Designing a nanobody against a bacterial head-tail adaptor protein

How does a binder hold on to a surface that mixes charged side chains, exposed backbone and small nonpolar patches? Every polar group it covers gives up water and needs a partner in return. That is the problem posed by this site on a bacterial head-tail adaptor protein.

The target sequence: MIRKKAQTYNDGTLKIYSVGNVSAPGDMPKDGLTLKETLRYHERTVGNQRYYVAMQAGAKVDAVLRCPLRRDVSAQDVAIPNDGKQYRITRVQYPEDAEPPSMDLTLERVTQNYELA

The starting nanobody: EVQLVESGGGLVQPGGSLRLSCAASGFTISDYKMSWVRQAPGKGLEWVAVIMPDDGETDYVDSVKGRFTISRDNAKKSLYLQMNSLRAEDTAVYYCARIAKGGLANDLVAIHVRGQGTLVTVSS

Co-folded model of the target and the binder:
């Protein structure tokens, strides 16, 4: 068994937002982004397994990012990595062998950008 | 002083194989996401494959999965693309590329450095 090196997060900084209604009372409903977390990340390959599973579900995978473990990050949150583009988090996975504890975020590019609150 | 120089392109029949090489100088190749991108005649640039820093995880565009293999040799400061089961639509100029820190692997805008390219022609 090859011993796994300690996990690092050297690729950049990721901002994670919750999506919620930011409309003023009486206005049309409007979703916007509220900052939740700022984390370092390391990009992972999508890999054949994630690609195949997503294809069977009719979903696209644009990137997989590994970050330190956080309890308040969930599917449907929006992530903005160093490229400034908005991605929906479609899946959060917790690799068992990562040290320190980590999460893998599966990202899909949004079709229409949300407004930042 | 960072340089990438591709070689190994040529004319090959459909179903054939070709191995591209990329000599890197001026940096440590295992510190960066390294990729192959290609440009078919009259078309835009297309990402083909990436190898990640350190652990060497790899990924590919769907059209080449199972046919192409990206690899690197850190001691020789070289990146390779083994291309098998070549098709006419693989005809392109192939470029070796270094991805800027923080850029995502399949984002063509994140290419910081690339070579002059090597032509692959797949024709009967």
């Amino acid at each position: 068994m090859i011993r796994k090196k300690a996990q690092t997060y050297n690729d950049g900084t990721l901002k994670i937002y919750s999506v919620g209604n930011v409309s003023a009372p009486g206005d049309m409903p409007k979703d916007g982004l509220t900052l939740k977390e700022t984390l370092r990340y390391h990009e992972r390959t999508v890999g054949n397994q994630r690609y195949y599973v997503a294809m069977q579900a009719g979903a696209k995978v644009d990137a997989v990012l590994r970050c330190p473990l956080r309890r308040d990050v969930s599917a449907q949150d929006v992530a903005i990595p160093n490229d400034g583009k908005q991605y929906r988090i479609t899946r959060v996975q917790y690799p068992e062998d990562a040290e320190p504890p980590s999460m893998d975020l599966t990202l899909e590019r949004v079709t229409q950008n949300y407004e930042l609150a | 002083e960072v340089q990438l120089v591709e070689s190994g392109g040529g004319l090959v029949q459909p179903g054939g194989s070709l191995r591209l090489s990329c000599a890197a100088s001026g940096f440590t190749i295992s510190d960066y996401k390294m990729s192959w991108v290609r440009q078919a005649p009259g078309k835009g640039l297309e990402w083909v494959a990436v190898i990640m820093p350190d652990d060497g995880e790899t990924d590919y565009v769907d059209s080449v999965k199972g046919r192409f293999t990206i690899s690197r040799d850190n001691a020789k400061k070289s990146l390779y693309l083994q291309m098998n089961s070549l098709r006419a639509e693989d005809t392109a100029v192939y470029y070796c590329a270094r991805i800027a820190k923080g850029g995502l692997a399949n984002d063509l805008v994140a290419i910081h450095v690339r070579g002059q390219g090597t032509l692959v022609t797949v024709s009967s």

Residues are numbered sequentially along each chain, not by an antibody scheme, and all edits are in the binder. Nothing here is measured: the structures are predicted, and each outcome comes from comparing modelled interfaces.

1. We begin in CDR3 with G102R/N106S, and the modelled interaction gets much weaker. In the starting design, G102 uses its backbone to hydrogen-bond with target Y41 and the backbone of target D11, while N106 bonds to the backbone of target D62. The variant cannot be placed reliably on the target. Arginine may crowd a close approach and serine may fall short, but we cannot separate the two.

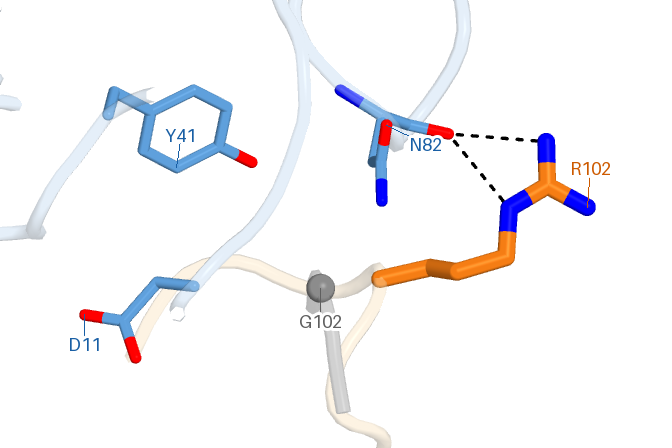
G102R near target D11, Y41 and N82, with the old side chain gray, the new one orange and target residues blue. These views use one predicted model apiece and draw its polar contacts as dashes; the description keeps to bonds found in a majority of the models.

2. G102K/A105K, also made from the start, is expected to be a far weaker binder. Both original residues work through their main chain, with A105 hydrogen-bonding to target E43. No dependable arrangement emerges for the lysines. Backbone bonds require the chains to lie close together, and long side chains plausibly get in the way.

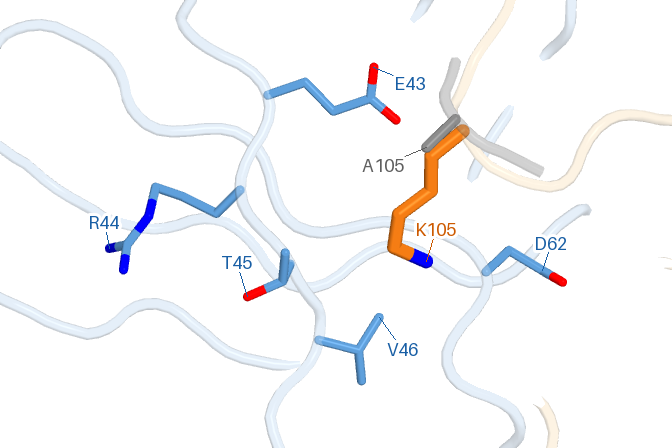
A105K beside target E43, R44, T45, V46 and D62.

3. The pair G102D/A105G is computed to be strongly unfavorable. The backbone bonds to target D11, Y41 and E43 remain chemically possible, but the model finds no convincing complex. An aspartate may be repelled by target D11, and a glycine at 105 may loosen the loop.

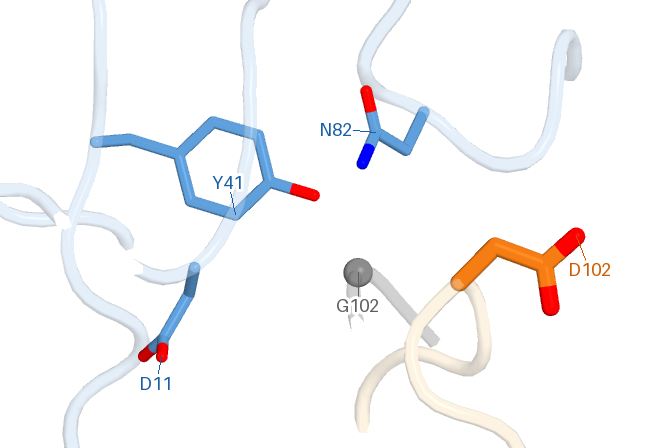
G102D with target D11, Y41 and N82.

4. With E57L/L104I, the nanobody is much less likely to bind, by the model. E57, in CDR2, forms a salt bridge with target R44 and hydrogen-bonds to the side chain and backbone of target T45, which a leucine side chain cannot do. L104, in CDR3, rests against target E43, A63 and Y87, where isoleucine's earlier branch might fit poorly. The variant's placement is uncertain, and either edit could be responsible.

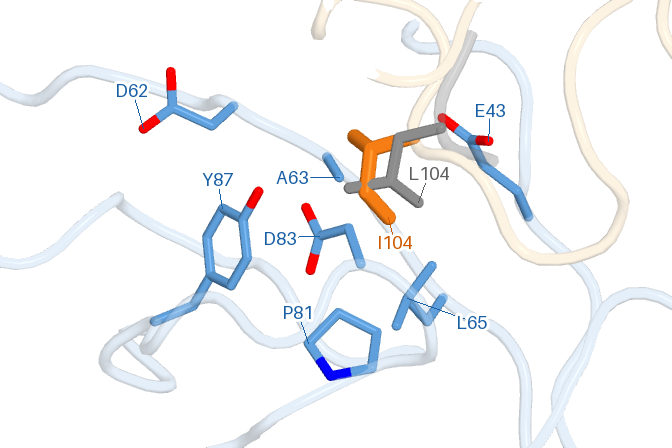
L104I among target residues including E43, A63, L65 and Y87.

5. V109E is predicted to be advantageous. This CDR3 valine has no lasting contact with the target, whereas the glutamate forms a salt bridge with target K85, a lysine already paired with binder D107. Since the edit comes alone, the added charge pairing is the likely explanation. This design becomes the running best.

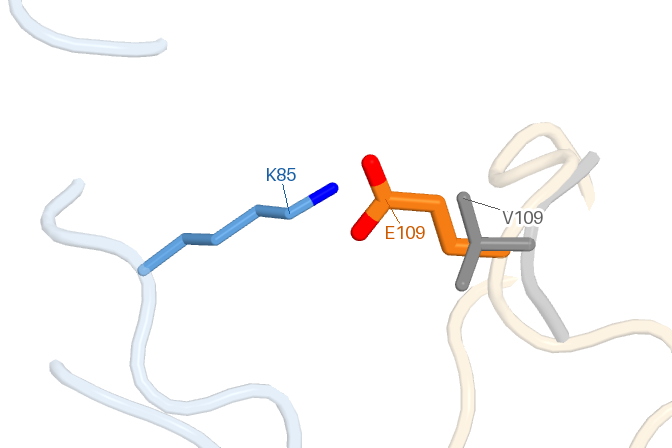
V109E and target K85.

6. Adding K33N/G102W makes the modelled interaction far weaker. K33, in CDR1, forms salt bridges with target D11 and E43, and asparagine is both shorter and uncharged. Tryptophan puts a large ring where glycine lies against target D11 and Y41. Without a trustworthy structure, lost charge and crowding both remain candidates.

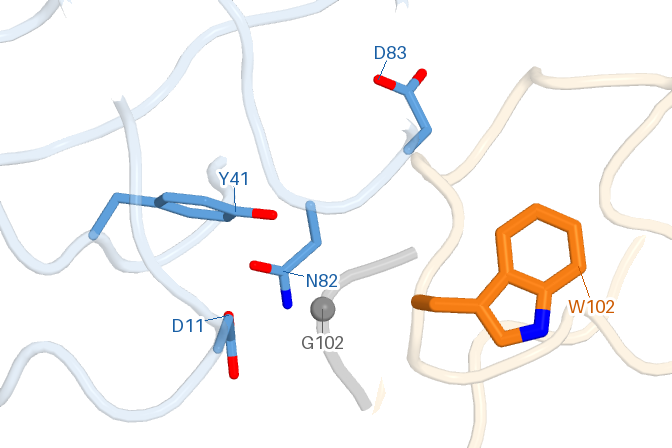
G102W near target D11, Y41, N82 and D83.

7. The single CDR2 edit D59S is computed to be highly unfavorable. Yet serine, like aspartate, touches target T45 and hydrogen-bonds to the backbone of target V46. The visible loss lies elsewhere, as the binder's framework residue D62 stops leaning on target Y51. These contacts do not really explain so large an effect.

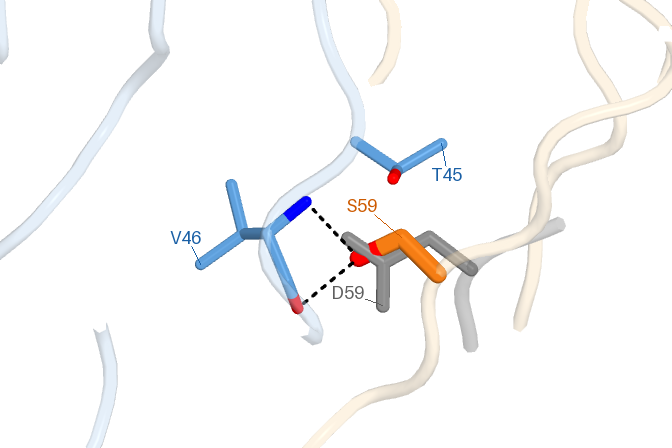
D59S beside target T45 and V46.

8. L104T is predicted to be severely damaging. Leucine lies against target E43, A63 and Y87, and with threonine the model no longer settles on a binding position. This step isolates position 104. Threonine is shorter, more polar and branched next to the backbone, so we infer that this patch needs a side chain with more nonpolar reach.

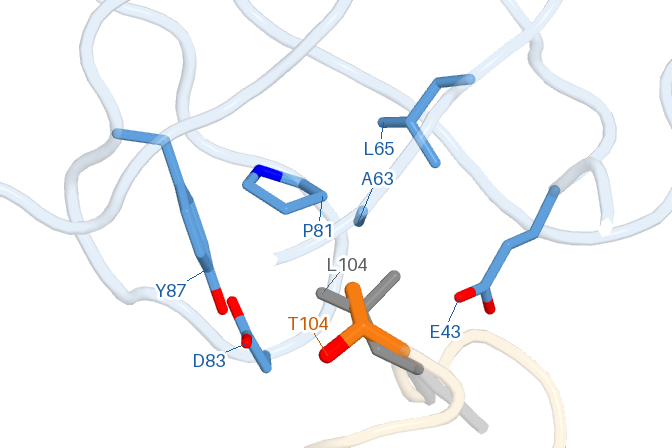
L104T among target residues including E43, A63 and Y87.

9. With L104R/N106Y, the modelled interaction gets stronger. R104 still lies against target A63 and Y87, and it hydrogen-bonds to Y87 and to the backbone of target D62, formerly the partner of binder N106. Y106 instead rests on target V46 and bonds to its backbone. Elsewhere, binder E57 now presses against target R44, D59 loses its bond to target V46, and G102 loses those to target D11 and Y41. Arginine's long stem probably stands in for leucine while tyrosine adds contact surface, though neither can take sole credit. Both edits join V109E in the running best.

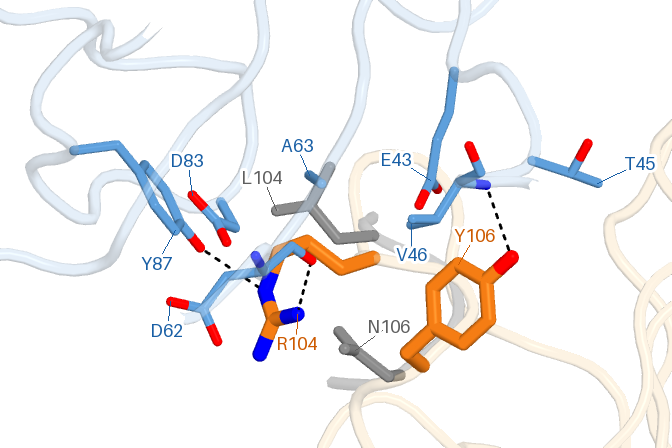
L104R/N106Y with target residues including V46, D62, A63 and Y87.

10. In CDR2, M52Y/D54I is expected to give a much weaker binder. M52 lies across target E43 and T45, while D54 only grazes target T8 and N10. The new contacts cannot be read with confidence. A rigid ring may not fit where flexible methionine does, and isoleucine may be poorly suited to a polar rim.

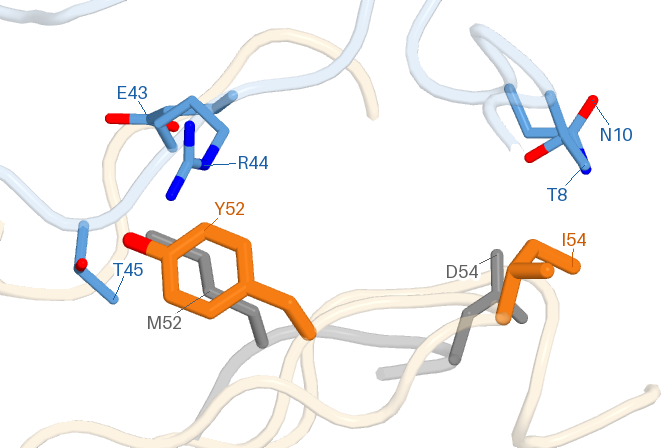
M52Y/D54I near target T8, N10, E43, R44 and T45.

11. K33N/D54I leaves the design far less likely to bind, by the model, and with no well-defined complex. Asparagine cannot replace the lysine's salt bridges to target D11 and E43. That looks costlier than disturbing the light touch of D54 on target T8 and N10, but the pair does not establish it.

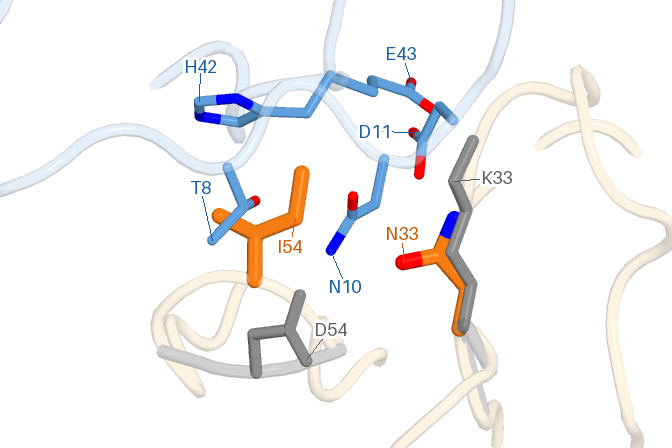
K33N/D54I laid onto the earlier design's pose, near target T8, N10, D11, H42 and E43.

12. For E57H/T58H, the computed effect is strongly unfavorable. In the running best, E57 pairs with target R44 and bonds to the backbone of target T45, which binder T58 merely brushes. Where the histidines would sit is unresolved. Histidine offers arginine no negative charge, so losing that salt bridge is a reasonable suspect, as in step 4.

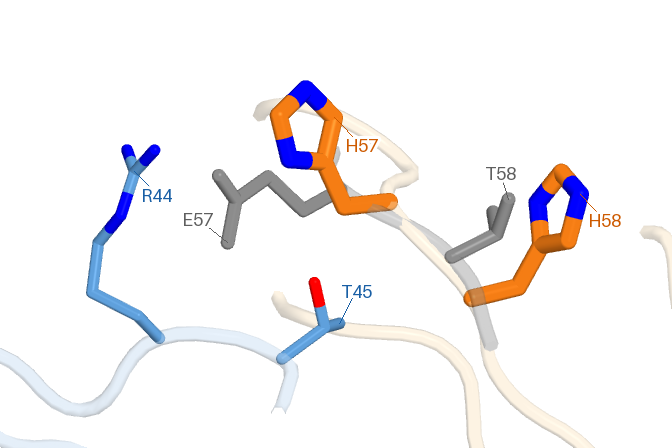
E57H/T58H beside target R44 and T45.

13. Combining K33N/M52Y is predicted to be very damaging. Both original residues touch target E43, so the charge partner and the nonpolar cover of that glutamate change together, and no reliable fit results. K33N, M52Y and D54I fare badly in every pairing with one another, which suggests that more than one is harmful, although none is tested alone.

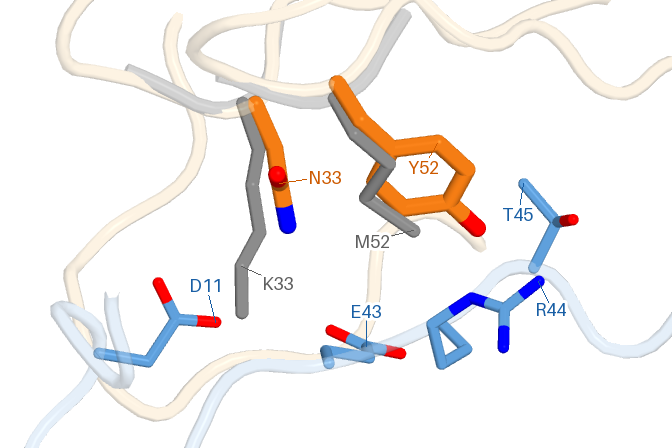
K33N/M52Y laid onto the earlier design's pose, near target D11, E43, R44 and T45.

14. P53S/R104L is expected to be a stronger binder. In CDR2, P53 makes no consistent contact, while serine hydrogen-bonds to target D11. Binder K33 gives up its salt bridge to that aspartate, and binder D55 now touches and hydrogen-bonds to target H42. At 104, leucine drops arginine's hydrogen bonds and again lies against target E43, A63 and Y87. Removing proline may let CDR2 settle differently, but the two contributions are not separated. Both edits are carried into the running best.

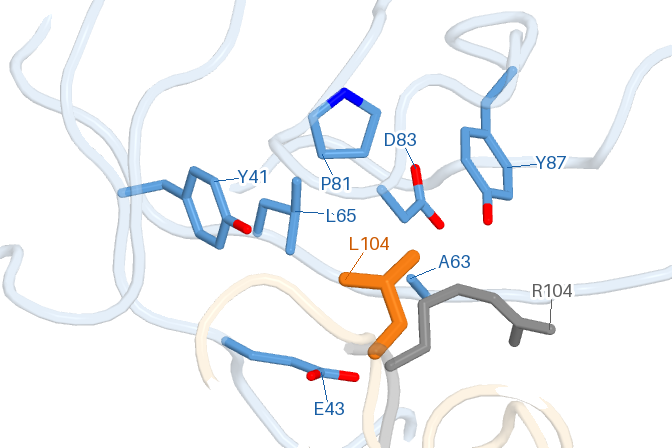
R104L among target residues including E43, A63, L65 and Y87.

15. After E57D/D59I, the modelled interaction is much weaker. D57 still touches target T45, but it loses glutamate's hydrogen bonds there and the salt bridge to target R44. I59 loses the aspartate's contact with target T45, and binder D55 no longer rests against target H42. Aspartate at 57 keeps the charge but is one carbon shorter, so reach appears to matter, though D59I may share the blame.

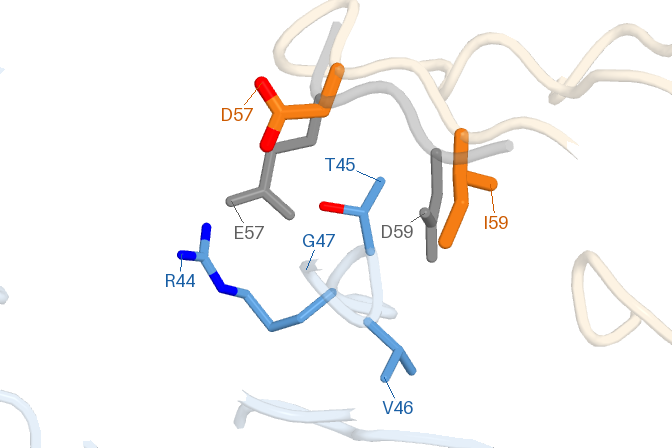
E57D/D59I along target R44, T45, V46 and G47.

16. H112D is predicted to be tolerated, with essentially no change. Neither histidine nor aspartate at this CDR3 position keeps contact with the target. Compare step 5: an added negative charge seems to help when it has a partner within reach. The running best keeps H112.

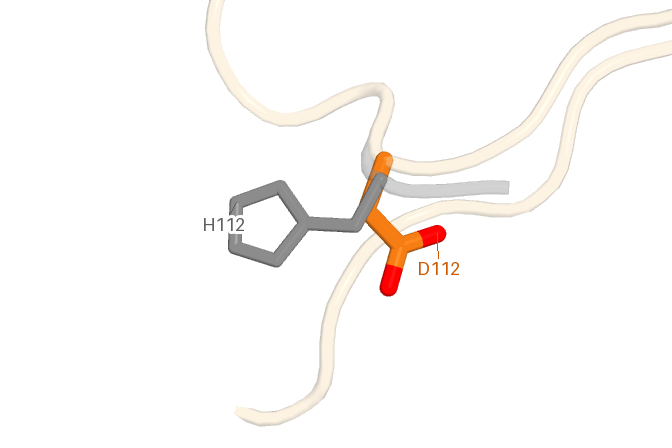
H112D, with no target residue close enough to be drawn.

17. D59I/Y106V is computed to be unfavorable by a wide margin. D59 lies against target T45, and Y106 covers target V46 and bonds to its backbone. Valine has neither the length nor the hydroxyl of tyrosine, so it probably cannot do that job. However, the model gives no credible placement, and step 7 shows that a change at 59 can be costly by itself.

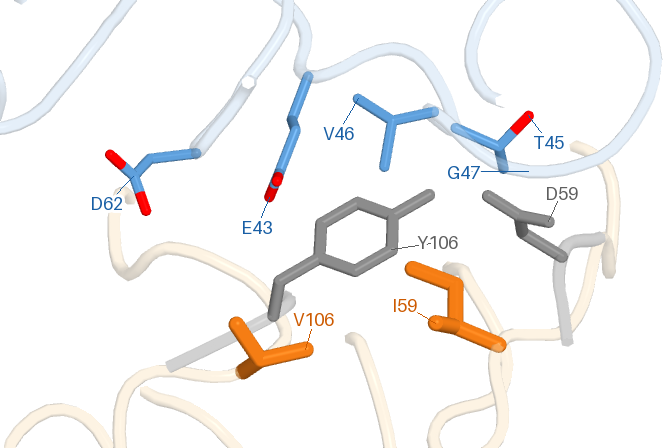
D59I/Y106V near target E43, T45, V46, G47 and D62.

The best design overall comes from step 14 and differs from the start by P53S/N106Y/V109E. It is expected to be a far stronger binder than the start, and its interface is predicted with moderate confidence.

Its sequence: EVQLVESGGGLVQPGGSLRLSCAASGFTISDYKMSWVRQAPGKGLEWVAVIMSDDGETDYVDSVKGRFTISRDNAKKSLYLQMNSLRAEDTAVYYCARIAKGGLAYDLEAIHVRGQGTLVTVSS

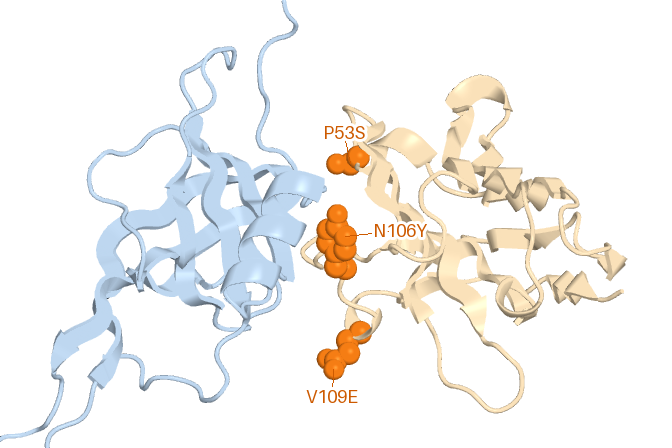
The whole final complex, with the target pale blue, the binder pale orange and the side chains that differ from the start as orange spheres.

So what does this target want? Along target residues E43 to V46, the predictions favor a close chemical match: a positive lysine at binder position 33 for E43, a flexible methionine at 52 across E43 and T45, a long acidic side chain at 57 for R44, aspartate at 59 beside T45, and tyrosine at 106 for V46. Around that stretch, they favor a small hydrogen-bonding residue at 53 for target D11 and glutamate at 109 for target K85. At 104, they favor a side chain long enough to lie against target A63 and Y87, with leucine in the best design and arginine also accommodated.

The clearest things to avoid, by the model, are threonine at 104 and serine at 59, each tested alone. Paired edits argue more tentatively against removing the charge at 33, shortening or neutralizing 57, and putting a ring at 52 or isoleucine at 54. They also favor keeping glycine at 102 and alanine at 105, where the binder meets the target with its own backbone.